The target was a PqqD family protein from Sphingomonas.

Target sequence: MPAAMASIRYVRAKELLEAKLGDELVALDVEGGHCFGFNAVAADIWQLLDRPIAFDALHHALTGQYEVDADECRAELRSCLADLEAQGLVRIVSGDG

Starting nanobody, numbered sequentially along the chain: QVQLQESGGGVVGPGGSLRLACAFSGRTLNIALMAWFRQTPGEERDFVAAIWRFGFLTSYGDFVEGRFTITRDNAKNTVNLQMNFLKPEDTADYYCAASDSSRIADGDYYWGQGTQVTVSS

Folding the sequences together gives this model.
């Protein structure tokens, strides 16, 4: 169980029409009829999701870039990924095994 | 229970701006999503904007066209909607809403009382 969870990866589930706004991102989901705003942290997460990436790798990248408590970052990252998944923007894939 | 109170509605000319505020309180621990909806008489409520728990992600209905900005201030327990370049079609009652669900369409919202926005020439 722990090893299988470690192989779980996240990746973008949709292509969006994106425009950068400073370090933030605005993205249009034409089919869904929504415009999404990503703050600076979420824009970085979205960039990393261009290819499948494990939760721990995302967490490591964020704690290396931002001065943030590791446990708080973990909780917030988990919430962000859940929110993105709920909107159909991110999907979960098994490892390339 | 979650309590929501809107303010900031009013009358403005076309091209004008308004800033709506929503104060929230109560048992907010599980709230994943704060949103604004609007309604004209005889119509169903339309989604306007949403902001998720930590402010990472926002969403807007397509009619917003970049004119509105939703923000959240957790220190003040408020969610705000800055509305710019207002058009007569934006005339409606605006409702603040909160949900335990991260999905906009799930429909189990706590609702505020509403605040009227009127855009008239």
């Amino acid at each position: 169980m722990p090893a299988a969870m470690a192989s779980i990866r996240y990746v973008r589930a949709k292509e969006l029409l994106e425009a950068k706004l400073g370090d933030e991102l605005v993205a249009l989901d034409v089919e869904g009829g929504h415009c999404f705003g990503f703050n600076a942290v979420a824009a970085d997460i979205w960039q990393l999701l261009d290819r499948p990436i494990a939760f721990d790798a995302l967490h490591h990248a964020l704690t290396g870039q931002y001065e943030v408590d590791a446990d708080e970052c973990r909780a917030e990252l988990r919430s962000c990924l859940a929110d993105l998944e709920a909107q159909g923007l991110v999907r979960i894939v098994s490892g390339d095994g | 229970q979650v309590q929501l109170q809107e303010s900031g509605g009013g009358v403005v000319g076309p091209g004008g701006s308004l800033r709506l505020a929503c104060a929230f309180s109560g048992r907010t621990l599980n709230i994943a999503l704060m949103a604004w909806f609007r309604q004209t008489p005889g119509e169903e409520r339309d989604f306007v904007a949403a902001i998720w728990r930590f402010g990472f992600l926002t969403s807007y209905g397509d009619f917003v066209e970049g004119r509105f900005t939703i923000t959240r201030d957790n220190a003040k327990n408020t969610v705000n909607l800055q509305m710019n370049f207002l058009k007569p079609e934006d005339t409606a009652d605006y409702y603040c809403a909160a949900s335990d669900s991260s999905r906009i369409a799930d429909g189990d919202y706590y609702w505020g009382q509403g605040t009227q926005v009127t855009v008239s020439s």

All structures and binding outcomes here were computed predictions, not measurements.

The first trial made Phe56Ser in the binder's CDR2. Phe56 lay against target Ala42 and Cys80 and shared a backbone hydrogen bond with Asn39. The variant ranked far lower than the starting design, which remained the reference, or best design so far. No reliable binding pose emerged, perhaps because serine was too short to cover this surface.

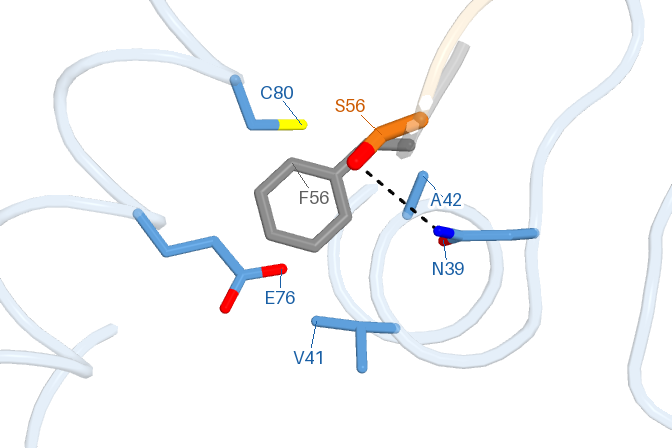
Phe56Ser is shown with the old side chain gray, the new one orange, and target Asn39, Val41, Ala42, Glu76 and Cys80 blue. Each close-up shows one of several predicted models, with close polar atoms joined by dashes; the text goes by what most predictions agree on, which may be fewer bonds.

Phe56Val replaced the same ring, next to target Ala42 and Cys80, with a branched aliphatic group. It was expected to hurt greatly, and its placement was uncertain. Hydrophobic character without sufficient reach was apparently not enough.

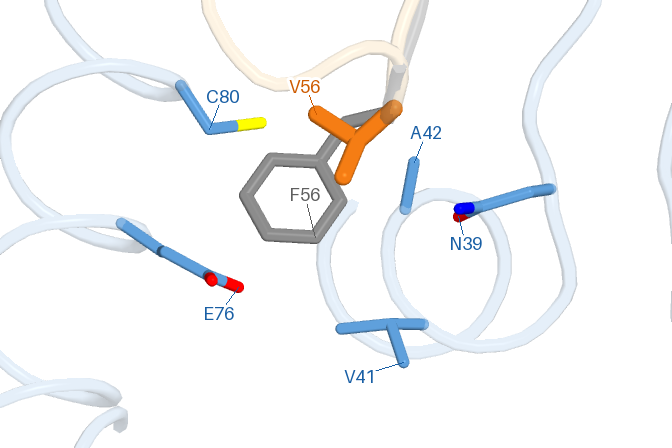
Phe56Val is shown with target Asn39, Val41, Ala42, Glu76 and Cys80.

In CDR3, Ser102Arg changed a serine that hydrogen-bonded to target Asp83 and, through its backbone, to Gln87. This design ranked higher and became the reference. Arginine kept the Gln87 bond, formed a salt bridge with Asp83, reached the backbone of target Ser79 and lay across Ala82 and Ala86. Binder Leu57 also gained contact with Asp83. A long, positive side chain probably suited this helix by pairing with its acid while covering the nearby alanines.

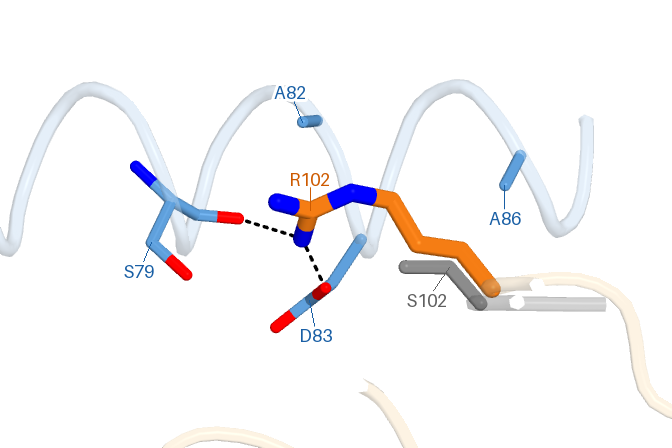
Ser102Arg is shown with target Ser79, Ala82, Asp83 and Ala86.

Phe56His altered a ring that now touched target Val41, Ala42, Glu76 and Cys80. The mutation was expected to help and was carried forward. Histidine retained the backbone bond to target Asn39, added hydrogen bonds to Asn39 and Glu76, and rested against Asn39 and Val41. These polar contacts may have outweighed the packing it gave up.

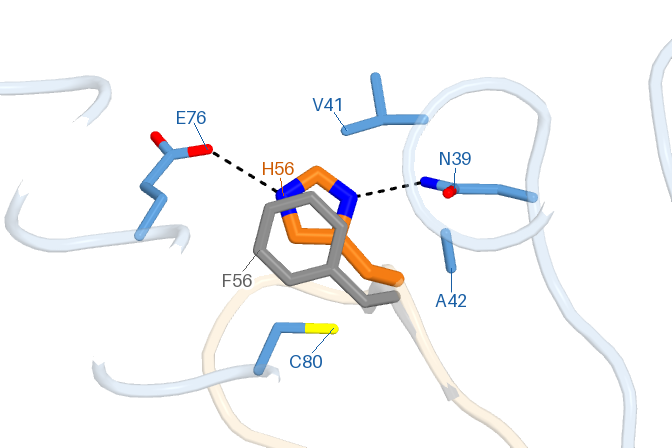
Phe56His is shown with target Asn39, Val41, Ala42, Glu76 and Cys80.

Ser59Lys replaced a CDR2 serine that touched target Phe36 and hydrogen-bonded to His34 and the Cys35 backbone. It ranked far below the reference, and no dependable complex was predicted. A long, charged side chain probably fitted poorly where a small hydroxyl had met the target strand.

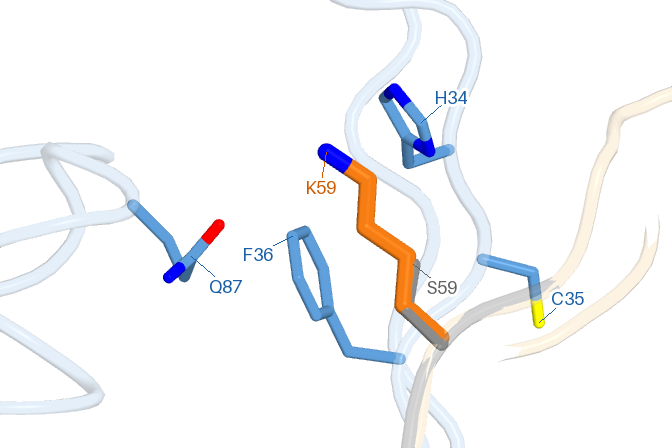
Ser59Lys is overlaid on the reference pose with target His34, Cys35, Phe36 and Gln87.

Ile104Val shortened a CDR3 residue that only grazed target His34 and Gln87. The variant ranked lower. Valine made no consistent target contact, while binder His56 traded its Val41 contact and its side-chain interactions with target Asn39 for Cys80 packing and a hydrogen bond to Asp83. Isoleucine may have supported the interface indirectly, since its own contacts explained little.

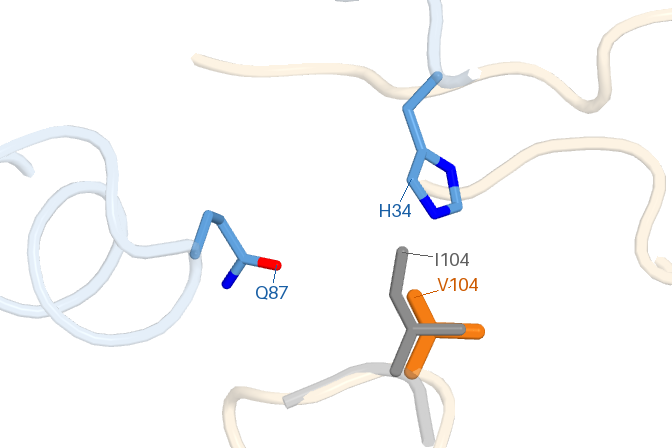
Ile104Val is shown with target His34 and Gln87.

Ser59Asn put an amide in place of the hydroxyl bonded to target His34 and Cys35. This was expected to hurt. Asparagine kept the Cys35 bond and Phe36 contact but lost the His34 bond, and binder His56 lost its side-chain bonds to target Asn39 and Glu76 while gaining contact with Cys80. Even a modest enlargement seemed to disturb the loop's fit.

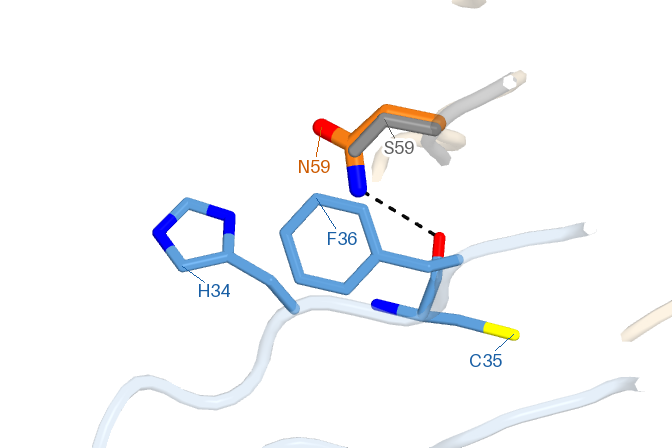
Ser59Asn is shown with target His34, Cys35 and Phe36.

Ser59Tyr/Arg103Lys changed the same serine together with a CDR3 arginine that touched target Ala86 and bonded to its backbone. The pair ranked far lower. The binder shifted, with Tyr59 resting against target His34 and Phe36 without serine's hydrogen bonds, and Lys103 merely brushing Ala86 and Gln87. Binder His56 also lost its side-chain bond to target Asn39. Tyrosine's bulk was a plausible cause, but neither mutation was tested alone.

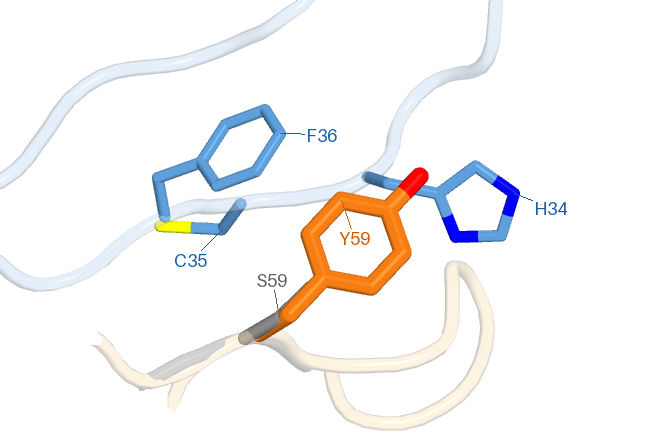
Ser59Tyr is shown with target His34, Cys35 and Phe36.

Trp52His/Ile104His replaced a CDR2 tryptophan lying against target Asp83 and Gln87, along with the isoleucine near target His34 and Gln87. Together they were expected to hurt substantially. The binder could not be placed reliably. Loss of the broad indole surface may have mattered, although its effect could not be separated from the change at position 104.

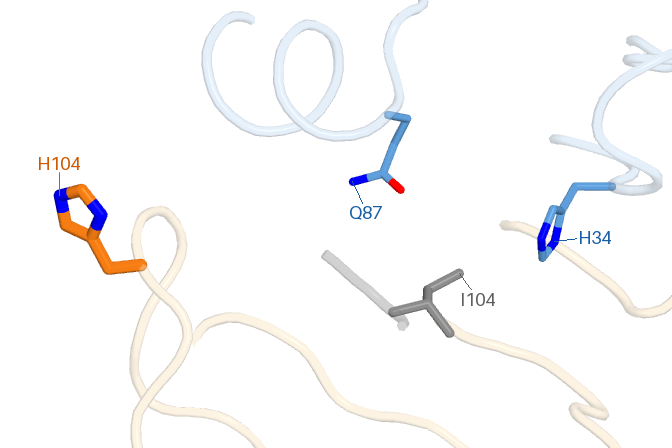
Ile104His is overlaid on the reference pose with target His34 and Gln87.

His56Asp exchanged the histidine bonded to target Asn39 and Glu76 for an acid. The design ranked far lower and yielded no trustworthy pose. Aspartate probably lacked reach, like serine and valine, and may also have been repelled by Glu76.

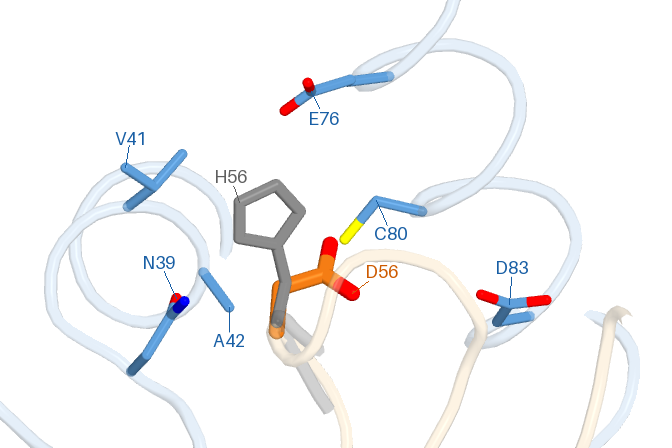
His56Asp is overlaid on the reference pose with target Asn39, Val41, Ala42, Glu76, Cys80 and Asp83.

His56Met/Thr58Ser changed that histidine and a CDR2 threonine whose backbone and hydroxyl bonded to the backbone of target Gly37. The combination ranked higher and became the reference, with Arg102 retained. Methionine kept the backbone bond to target Asn39 and contacted Asn39, Val41, Ala42, Glu76 and Cys80. Ser58 preserved the Gly37 bonds, while binder Arg103 lost its bond to target Ala86. Broader packing by a flexible side chain may have more than replaced histidine's hydrogen bonds, but the gain could be assigned only to the pair.

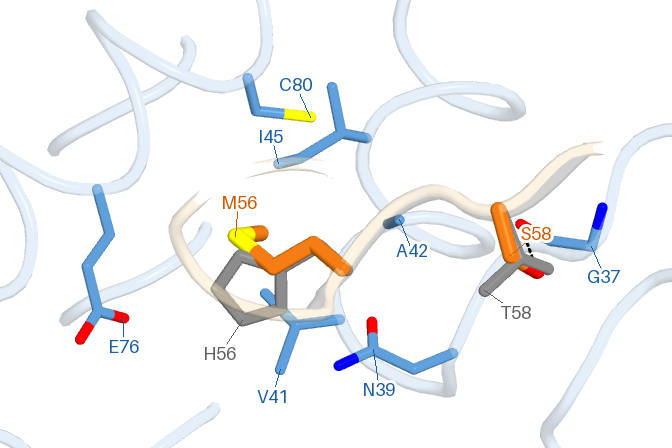
His56Met/Thr58Ser is shown with target Gly37, Asn39, Val41, Ala42, Ile45, Glu76 and Cys80.

Phe54Val replaced a CDR2 ring resting on target Glu76 and Ser79. It ranked below the reference. Valine reached only Glu76, and binder Met56 lost contact with target Ala42, suggesting that the ring spanned this turn of helix and helped seat the loop.

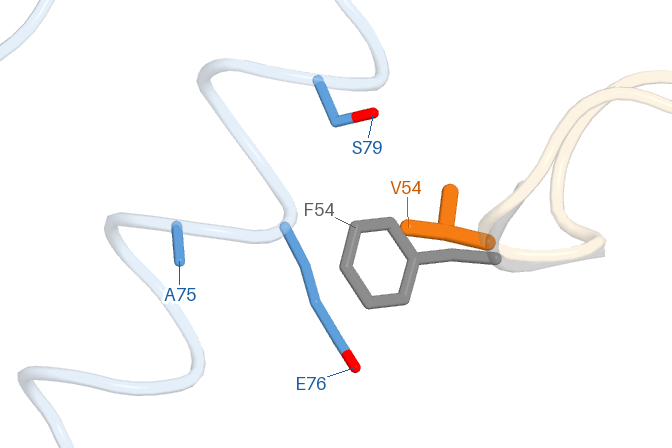
Phe54Val is shown with target Ala75, Glu76 and Ser79.

Met56Ser changed the side chain that bridged target Asn39, Val41 and Ala42 to Glu76 and Cys80. The mutation was expected to hurt. Only the backbone bond to Asn39 survived, which again pointed to a need for reach. Unlike in the first trial, serine still allowed a defined pose, possibly because mutations adopted since then supported the interface.

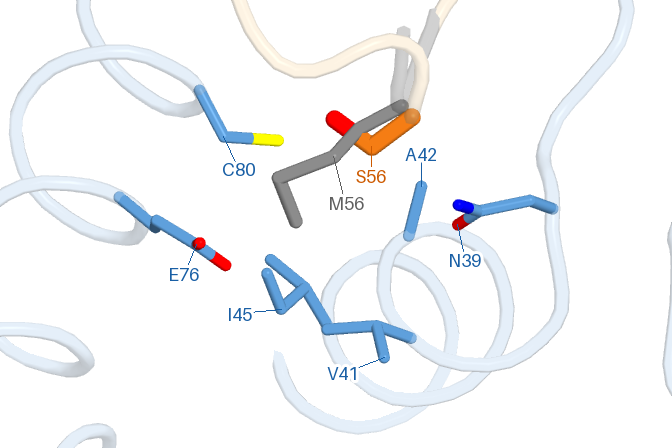
Met56Ser is shown with target Asn39, Val41, Ala42, Ile45, Glu76 and Cys80.

Leu57Glu altered a CDR2 leucine nestled among target Phe36, Phe38, Asp83 and Leu84. This variant ranked far lower, and its binding mode was unresolved. Burying a carboxylate in a largely hydrophobic patch, beside another acid, was probably costly.

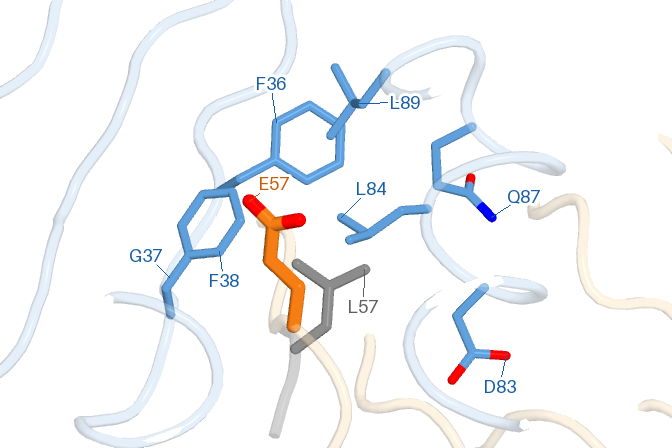
Leu57Glu is overlaid on the reference pose with target Phe36, Gly37, Phe38, Asp83, Leu84, Gln87 and Leu89.

Phe54Trp/Leu57Val enlarged the ring on target Glu76 and Ser79 and shortened the leucine in that hydrophobic patch. The pair was expected to hurt. Tryptophan touched Glu76 and hydrogen-bonded to Ser79, while valine kept target Phe38 and Leu84 but no longer reached Phe36 or Asp83. Binder Ser59 also lost its bond to target Cys35. Incomplete filling of the patch was a likely reason, though tryptophan may have contributed.

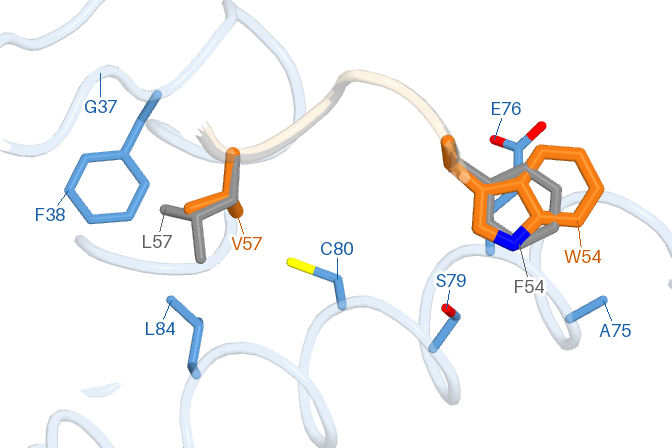
Phe54Trp/Leu57Val is shown with target Gly37, Phe38, Ala75, Glu76, Ser79, Cys80 and Leu84.

Ser58Leu replaced the serine whose backbone and hydroxyl bonded to target Gly37. It ranked lower than the reference. Leucine maintained the backbone pairing and leaned on Gly37, but this packing apparently did not make up for the hydroxyl bond that both serine and threonine had supplied.

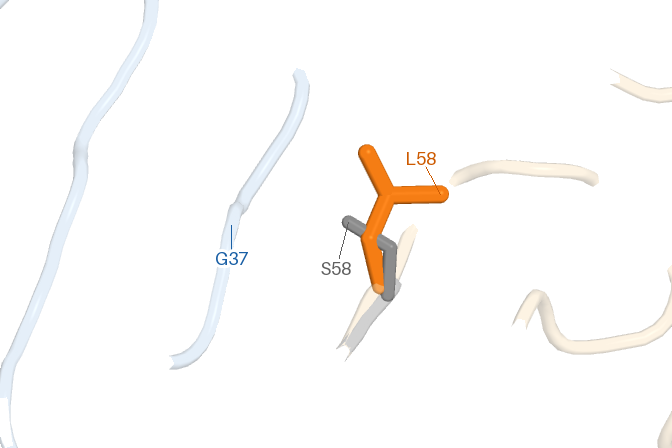
Ser58Leu is shown with target Gly37.

The best design overall carried Phe56Met/Thr58Ser/Ser102Arg. It ranked far higher than the starting nanobody, and its interface was predicted with confidence.

Final sequence: QVQLQESGGGVVGPGGSLRLACAFSGRTLNIALMAWFRQTPGEERDFVAAIWRFGMLSSYGDFVEGRFTITRDNAKNTVNLQMNFLKPEDTADYYCAASDSRRIADGDYYWGQGTQVTVSS

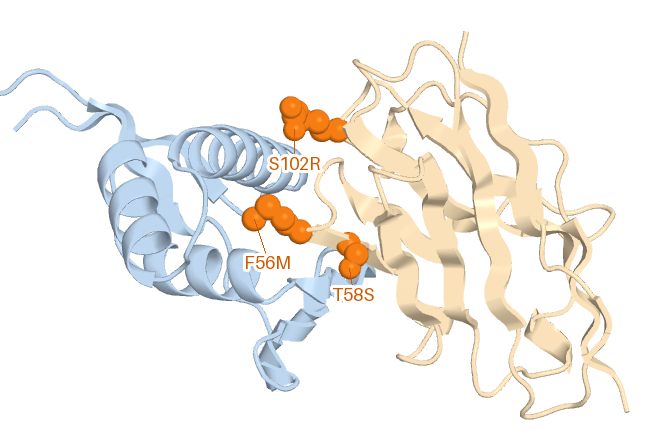
The whole final complex is shown with the target pale blue, the binder pale orange and the side chains of Phe56Met/Thr58Ser/Ser102Arg as orange spheres.

Overall, the predictions favored a binder that paired its backbone at positions 56, 58 and 60 with target Asn39, Gly37 and Cys35, respectively. Along this strand they preferred small hydroxyl side chains: serine or threonine at binder position 58 and serine at 59. Leucine suited position 57, where it filled the patch formed by target Phe36, Phe38 and Leu84. Position 56 called for enough reach to span from the Asn39 region to the helix carrying target Glu76, with methionine, alongside Ser58, ranking highest.

Along that helix, the predictions favored binder Arg102 opposite target Asp83, and the best design kept aromatic rings at 52, against target Asp83 and Gln87, and at 54, against Glu76 and Ser79. Framework Phe47 touched target His34 but was never varied, and binder Ile104 appeared worth keeping despite its slight contact. The changes predicted to weaken binding, and so to be avoided, were short side chains at 54 or 56, acids at 56 or 57, leucine in place of the hydroxyl at 58, and larger residues at 59.